The target is CrdC, a protein from Archangium gephyra.

Target sequence: MATGSRSITGMLLCRAGHQRVAFSAHEVATIESPGTFGGLAGSACQAFGAATGAERILVAASGEAVGVDALEIDSEPHTVLPAPTVLERVAGGSLRGFVQLRGGLWPLMSLVEFGRFLAPGAREAA

Starting antibody Fv, with each chain numbered sequentially: VH: QVQLQESGPGLVKPSETLSLTCSVSGGSISDGLYTWIRQPPGKGLEWVGYINRYGNIRYNPSLKSRITISVAPSKNHFSLELTSMTAADTAVYYCARLGVEDEVRKQYWGQGTLVTVSS VL: DIVMTQSPVSLPVTPGEPASISCNSSQSLEDPDGIVQLDWYLQKPGQSPKLMIYLNSIRIFGVPDRFSGSGSGTDFTLKISRVEAEDVGVYYCMQKRDGLFTFGPGTRVDIK

Modelled complex:
């Protein structure tokens, strides 16, 4: 059987409104609060229809940023389940797959691509 | 593969401005968190500041009024200017690229360049 | 501003023995979710610093599992379960809350 799955170690497990989303921990350069972050960040919370603003901002080294409500580190290896191709295309390349944990299925997102998707003007504002 | 190299004067007179350049090869300046860190001889590390490809900047608050960090992506280098130099600013100055998504947080550091403040 | 301290200043060790390095901060390095904004660096003699552990607990690829980071709040520890000769150098903790970096003053580990 050809492998369609891979393993990931080191994730940030995030809450955005009522939704769960995971990022690879090594994509995250800094974690900042809205009061200290001077750039533009897209809100995953608002993208998922939540009324509240983000409490934390995950910032990639290349500068893309995503706001989330809460986060937790997971240091154990997990299998990444592939996403159907149609979902990858609809997500604009930001969906890396899924991980099964804590009784649920968590979309594993690229911080860089999701940050670009949520706030494409952030690169120009800087 | 990626290499960083500091360049600039090794000797600066008191009250003058230090100007250092870090050249990046083997990778794009648009990737990474481009950082200056210094170390006085025989002493510990001190973070000076960083810049990313969008021009977002963070400076060490204790040095903030004297620092300018800039990036020139078309020339693939970034720079540090530090004004009003005193003997306390004598240090080895490192440039570094931190926090990329390749190879589990691989960092690249220059060799460091000694800057001496002397009359 | 967050003030960082480390102890001891100097730690002479015998190869094969455990070592423990403390790092303390003037403010909590945990966010409300318990994520610790602390990294550990090693600077071997004559070399540039190298990142060893990030976010308190995640070892960089290639770092031996004899190195472990732990702690919470304002009190953190780097442990070396069995010191080897190659482990000599100065160990720095670095806080990174809200994108501002502060190094601790360093702990020198040397062979007795």
């Amino acid at each position: 059987m050809a492998t369609g799955s891979r393993s990931i170690t080191g994730m940030l497990l995030c809450r955005a409104g009522h939704q769960r989303v995971a990022f690879s921990a090594h994509e995250v350069a800094t974690i900042e609060s809205p009061g200290t972050f001077g750039g533009l960040a897209g809100s995953a919370c608002q993208a998922f229809g939540a009324a509240t603003g983000a409490e934390r901002i995950l910032v990639a080294a290349s500068g893309e940023a995503v706001g989330v409500d809460a986060l937790e580190i997971d240091s154990e290896p997990h299998t990444v389940l592939p996403a159907p191709t149609v979902l990858e295309r609809v997500a604009g390349g930001s969906l890396r797959g899924f991980v099964q944990l804590r009784g649920g299925l968590w979309p594993l997102m690229s911080l860089v691509e999701f940050g670009r998707f949520l706030a494409p003007g952030a690169r120009e504002a800087a | 593969q990626v290499q960083l190299q500091e360049s600039g004067p090794g000797l600066v007179k008191p009250s003058e401005t230090l100007s250092l350049t870090c050249s990046v090869s083997g990778g794009s300046i648009s990737d990474g968190l481009y950082t200056w860190i210094r170390q006085p001889p025989g002493k510990g590390l001190e973070w000076v500041g960083y810049i990313n490809r969008y021009g977002n900047i963070r400076y060490n608050p204790s040095l903030k009024s004297r620092i300018t960090i800039s990036v020139a992506p078309s020339k693939n280098h970034f720079s540090l200017e530090l004004t009003s130099m005193t003997a306390a600013d004598t240090a080895v100055y490192y440039c570094a690229r931190l926090g990329v998504e390749d190879e589990v947080r691989k960092q690249y550091w220059g060799q460091g360049t000694l800057v001496t403040v002397s009359s | 501003d967050i003030v960082m301290t480390q102890s001891p200043v100097s730690l002479p060790v015998t190869p094969g023995e455990p070592a423990s390095i403390s790092c303390n901060s003037s403010q909590s390095l945990e966010d409300p979710d318990g994520i610790v904004q602390l990294d550990w660096y090693l600077q071997k003699p004559g070399q540039s610093p190298k990142l060893m552990i990030y976010l308190n607990s995640i070892r960089i690829f290639g770092v031996p599992d004899r190195f472990s980071g732990s702690g919470s709040g304002t009190d953190f520890t780097l442990k070396i379960s069995r010191v080897e000769a190659e482990d000599v150098g100065v160990y720095y903790c670095m806080q990174k809350r809200d994108g501002l970096f502060t190094f601790g003053p360093g702990t020198r580990v040397d062979i007795k």

All structures and effects on binding here are a model's predictions, presumably reasonable but not measured.

## Round 1: heavy-chain 50

Problem. Heavy-chain Tyr50, in CDR-H2, grazes the target's Thr30 and Glu32. Does Y50N reduce predicted affinity?

Solution. Yes, it reduces it, and the model cannot place the antibody reliably. The ring may support the surrounding loops in a way that a small amide cannot. The starting design remains the parent.

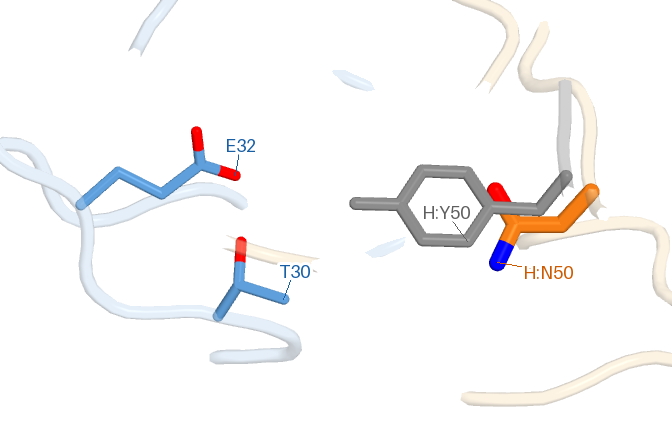
Heavy-chain Y50N beside Thr30 and Glu32, with the old side chain gray, the new one orange and target residues blue. The close-ups each come from a single predicted structure, whose polar contacts are dashed; only those that persist from model to model count as bonds in the text.

## Round 2: light-chain 98

Problem. Light-chain Asp98, in CDR-L3, hydrogen-bonds to the target's Ser33 and Thr36. Explain what D98N does to predicted binding.

Solution. It enhances it, and joins the parent. Asn keeps the bonds to Thr36 and the Ser33 backbone, losing the one to the Ser33 side chain. A neutral amide may sit more comfortably near the target's acidic Glu32. Elsewhere, heavy-chain Arg53 no longer lies close to the target's like-charged Arg123.

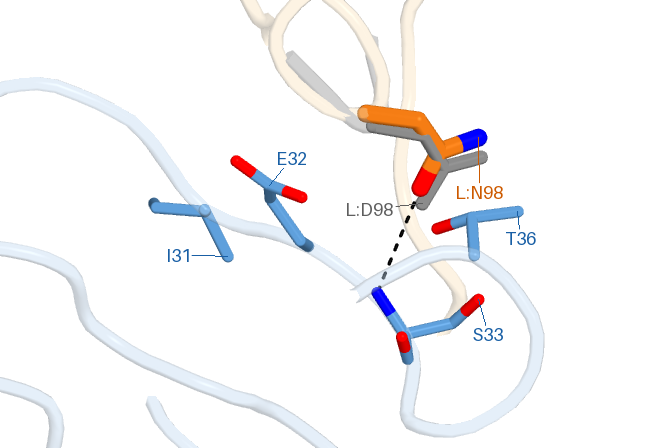
Light-chain D98N with target residues Ile31, Glu32, Ser33 and Thr36.

## Round 3: light-chain 98

Problem. Light-chain Asn98 hydrogen-bonds to the target's Ser33 and Thr36. Which way does predicted affinity move with N98L?

Solution. Downward, and no dependable pose emerges. Leucine is similar in size, but its side chain cannot hydrogen-bond, which suggests that this site needs polarity. Asn stays.

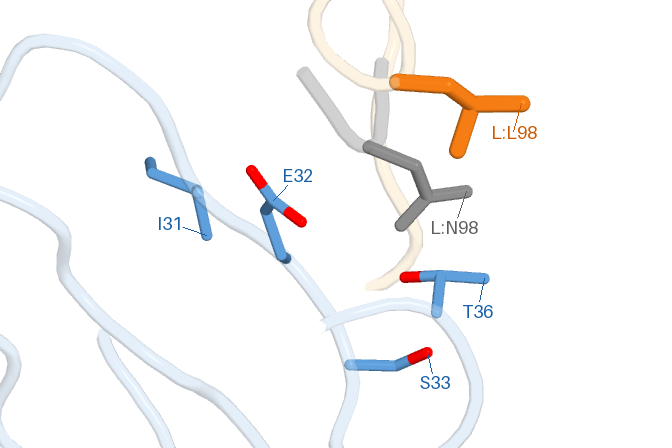
Light-chain N98L with target residues Ile31, Glu32, Ser33 and Thr36.

## Round 4: light-chain 99

Problem. Light-chain Gly99, in CDR-L3, brushes the target's Thr30 and Glu32. Excuse the basic question, but what does G99V do to predicted affinity?

Solution. It reduces it sharply, leaving the pose uncertain. Branched valine may crowd the target or prevent a backbone turn that glycine allows. Gly stays.

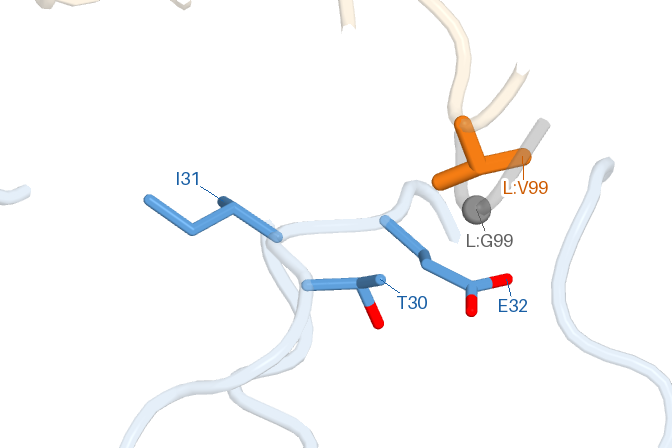
Light-chain G99V beside the target's Thr30, Ile31 and Glu32.

## Round 5: heavy-chain 33 and 56

Problem. On the heavy chain, Leu33 in CDR-H1 rests against the target's Ala61, and Asn56 in CDR-H2 grazes its Gly63. Do L33R and N56R together reduce predicted affinity?

Solution. No, they raise it, and both join the parent. Heavy-chain Arg33 still meets Ala61, probably through its aliphatic stem, while heavy-chain Arg56 skims the target's Phe37 and Ala126. Heavy-chain Glu103 also gains a salt bridge to the target's Arg96. The pose may have settled differently, but neither substitution can be credited alone.

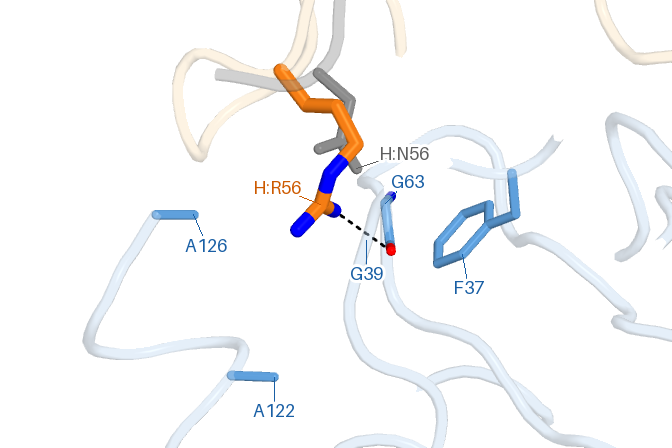
Heavy-chain N56R with target residues including Phe37, Gly63 and Ala126.

## Round 6: light-chain 101

Problem. Light-chain Phe101, in CDR-L3, lightly touches the target's Thr30. Explain what F101Q does to predicted binding.

Solution. It leaves it about the same. Gln makes no lasting target contact, while heavy-chain Leu98 settles against the target's Ala61. The ring seems to contribute little, though the parent keeps it.

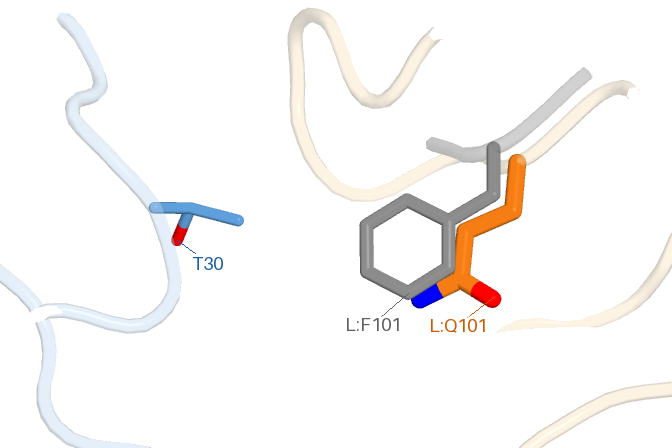
Light-chain F101Q beside the target's Thr30.

## Round 7: heavy-chain 104

Problem. Heavy-chain Val104, in CDR-H3, just reaches the target's His26. Which way does predicted affinity move with V104I?

Solution. It roughly stays put. Ile finds no consistent partner, so its extra carbon probably buries nothing useful. Val stays.

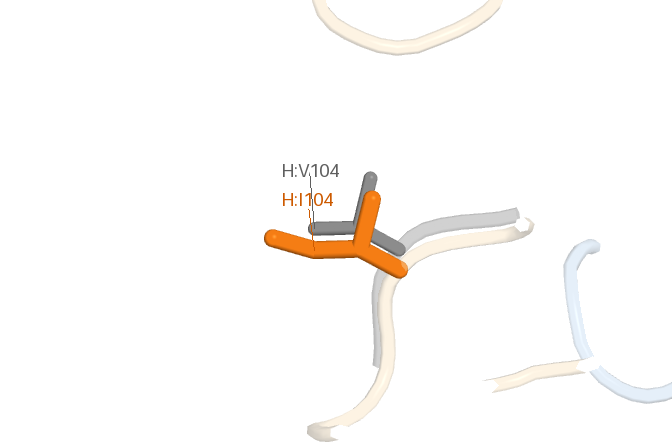
Heavy-chain V104I, with no target residue close enough to draw.

## Round 8: heavy-chain 100

Problem. Heavy-chain Val100, in CDR-H3, lies against the target's Glu27. A basic question: what does V100P do to predicted affinity?

Solution. It leaves it essentially alone. Pro trades Glu27 for faint contact with the target's Ser62 and Val112. The loop apparently tolerates the rigid ring without gaining from it, and the parent is unchanged.

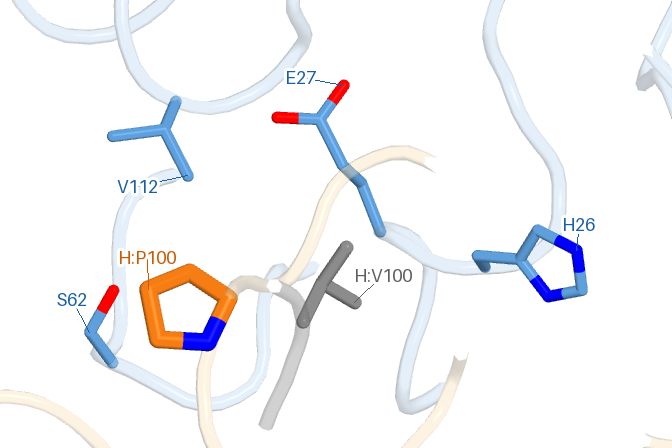
Heavy-chain V100P among the target's His26, Glu27, Ser62 and Val112.

## Round 9: heavy-chain 98 and 100, light-chain 98

Problem. Heavy-chain Leu98 grazes the target's Ala61, heavy-chain Val100 meets its Glu27, and light-chain Asn98 hydrogen-bonds to its Thr36. Do heavy-chain L98Y and V100I with light-chain N98D reduce predicted affinity?

Solution. No, they leave it about as it is, and none is kept. Each new residue retains its predecessor's partner, although heavy-chain Arg105 stops packing against the target's His26. Asn's earlier advantage over Asp may depend on context or be masked by the other substitutions.

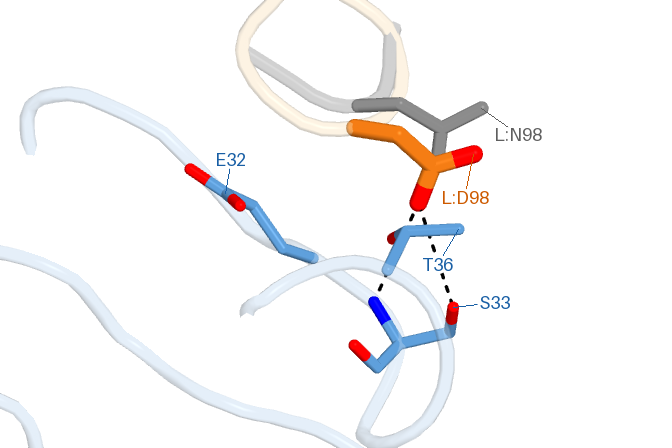
Light-chain N98D with the target's Glu32, Ser33 and Thr36.

## Round 10: heavy-chain 53, 100 and 103

Problem. Heavy-chain Arg53, in CDR-H2, presses on the target's Ser62 near its like-charged Arg116. In CDR-H3, Val100 meets the target's Glu27, and Glu103 forms salt bridges with its Arg6 and Arg96. Explain what heavy-chain R53G, V100P and E103G do to predicted binding.

Solution. They enhance it, and all join the parent. Gly53 skims the target's Ser62 and Arg123, Pro100 its Ser62 and Val112, and Gly103 its His26 and Glu27. The heavy-chain Ser30 backbone gains a hydrogen bond to Arg123, and heavy-chain Tyr54 meets the target's Ala122. Heavy-chain Arg105 loses a bond to the His26 backbone.

Relief of repulsion at position 53 may outweigh the lost salt bridges. V100P alone was neutral, but neither glycine is tested separately.

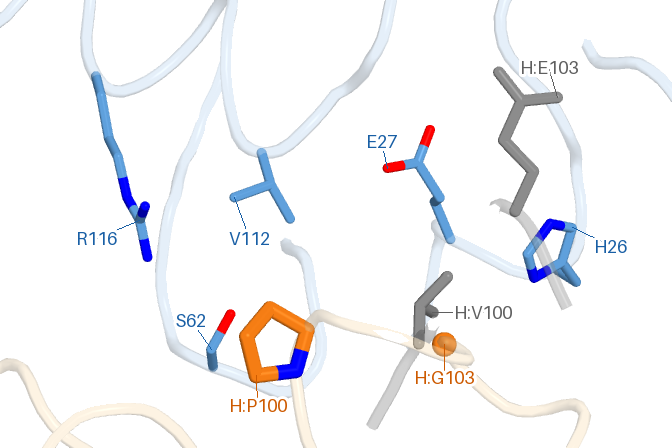
Heavy-chain E103G and V100P near the target's His26, Glu27, Ser62 and Val112, with the old binder laid onto the new pose.

## Round 11: heavy-chain 100 and 103

Problem. Heavy-chain Pro100 brushes the target's Ser62 and Val112, and heavy-chain Gly103 its His26 and Glu27. Which way does predicted affinity move with P100I and G103F?

Solution. Hardly anywhere, so neither is kept. Ile lies against His26 and Glu27, Phe nestles among the target's Arg6, Ile8, Val80, Arg96 and Leu108, and heavy-chain Arg105 regains its bond to the His26 backbone. The contacts do not explain why this extra packing brings no gain.

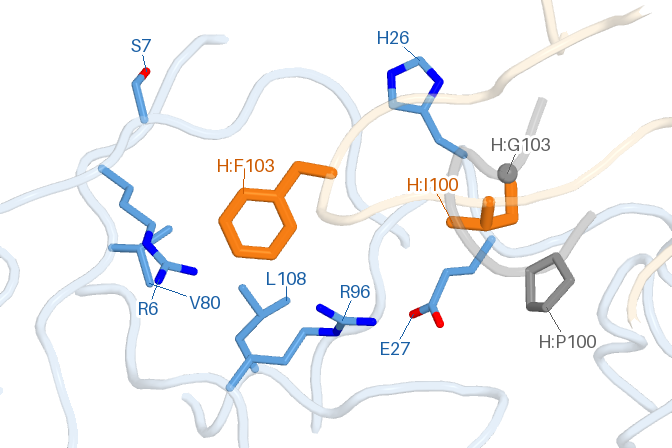
Heavy-chain G103F and P100I near the target's Arg6, His26, Glu27, Val80, Arg96 and Leu108, with the old binder laid onto the new pose.

## Round 12: heavy-chain 31, light-chain 32 and 54

Problem. Heavy-chain Asp31, in CDR-H1, grazes the target's Ser62, Arg116 and Arg123. Light-chain Pro32, in CDR-L1, rests on the target's Arg56. Light-chain framework Tyr54 covers the target's Ala25 and His26, hydrogen-bonding to the latter's backbone. Simply put, what do heavy-chain D31Y and light-chain P32E and Y54D do to predicted affinity?

Solution. They reduce it and are dropped. Only faint contacts remain: Tyr31 with Ser62 and Arg116, the new Glu with Arg56, and Asp54 with Ala25. Lost packing, or the loss of an acid beside the target's arginines, could be responsible.

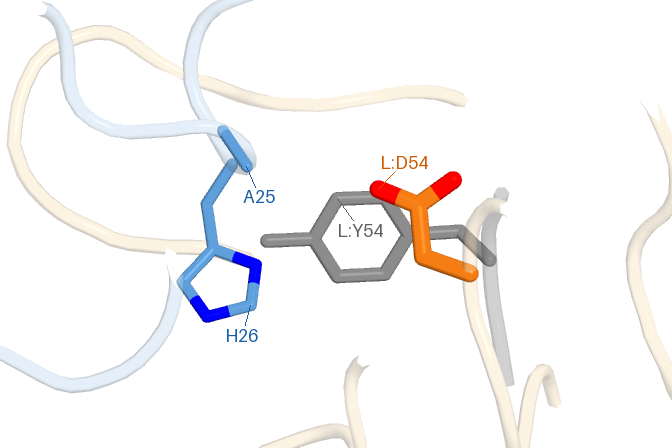
Light-chain Y54D beside the target's Ala25 and His26.

## Round 13: heavy-chain 55

Problem. Heavy-chain Gly55, in CDR-H2, has no regular contact with the target. Does G55R reduce predicted affinity?

Solution. No, it raises it, and joins the parent. Arg finds no stable partner either, but heavy-chain Asp31 gains a salt bridge to the target's Arg116, and light-chain Gln37 meets its Ile31. The benefit is probably indirect, perhaps through a shift in the loop.

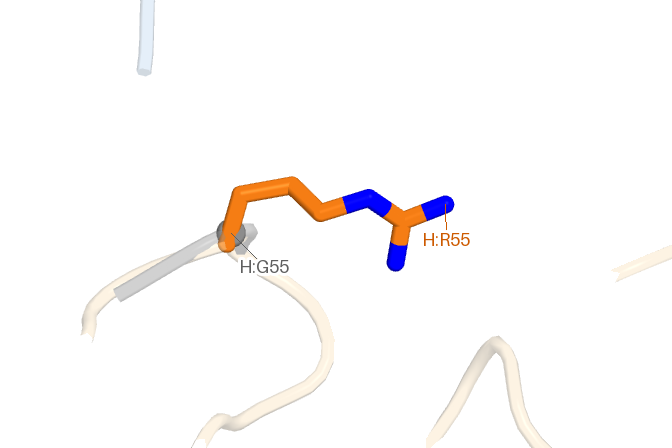
Heavy-chain G55R, with no target residue close enough to draw.

## Round 14: heavy-chain 58

Problem. Heavy-chain Arg58, in CDR-H2, hydrogen-bonds to the backbone of the target's Thr36 and Phe37. Explain what R58N does to predicted binding.

Solution. It leaves it much the same, although the shorter Asn loses touch with the target. Those bonds may be exposed enough for water to replace them cheaply. Arg stays.

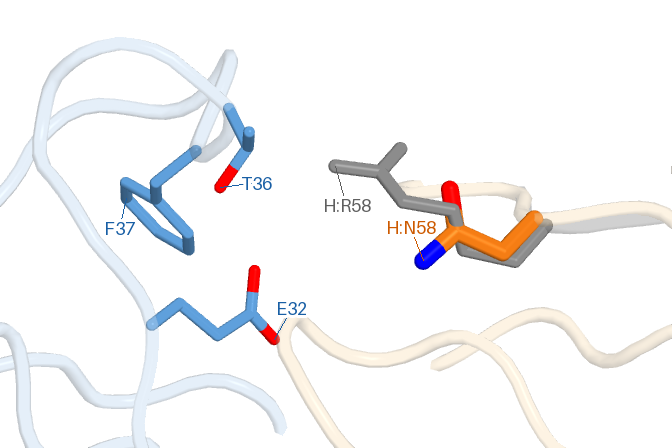
Heavy-chain R58N with the target's Glu32, Thr36 and Phe37.

## The resulting design

The best design is the parent from round 13: VH: QVQLQESGPGLVKPSETLSLTCSVSGGSISDGRYTWIRQPPGKGLEWVGYINGYRRIRYNPSLKSRITISVAPSKNHFSLELTSMTAADTAVYYCARLGPEDGVRKQYWGQGTLVTVSS VL: DIVMTQSPVSLPVTPGEPASISCNSSQSLEDPDGIVQLDWYLQKPGQSPKLMIYLNSIRIFGVPDRFSGSGSGTDFTLKISRVEAEDVGVYYCMQKRNGLFTFGPGTRVDIK

It carries heavy-chain L33R, R53G, G55R, N56R, V100P and E103G, plus light-chain D98N. Its interface is confidently modelled, and it is predicted to bind far better than the starting design.

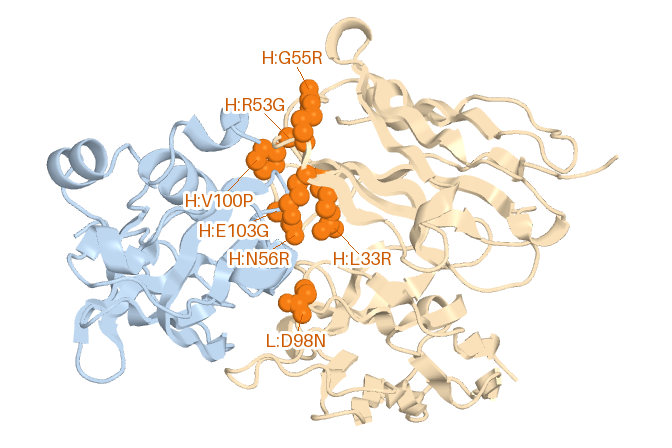
The final complex, with the target pale blue, the binder pale orange and side chains that differ from the start as orange spheres.

## What the predictions favor against CrdC

Near the target's Arg116 and Arg123, the predictions favor an acid at heavy-chain 31 and a small, uncharged residue at heavy-chain 53, though neither is tested alone. Heavy-chain Tyr54 covers the adjoining surface around Ser62 and Ala122. Arginine helps at heavy-chain 55, apparently indirectly, while heavy-chain Arg56 ends up paired with the target's Glu32.

Along the target's Thr30 to Thr36, they favor a hydrogen-bonding residue at light-chain 98, preferably Asn, with glycine at light-chain 99 and tyrosine at heavy-chain 50. Light-chain Tyr54 seems worth keeping against the target's Ala25. Light-chain Asp33 pairs with the target's Arg56, and light-chain Ile35, Leu55 and Ile58 give nonpolar cover to its Ile73, although these positions are never varied.

The substitutions to avoid are leucine at light-chain 98, valine at light-chain 99, asparagine at heavy-chain 50 and the combination from round 12. Added bulk in CDR-H3 brings no predicted gain, even where it adds contacts.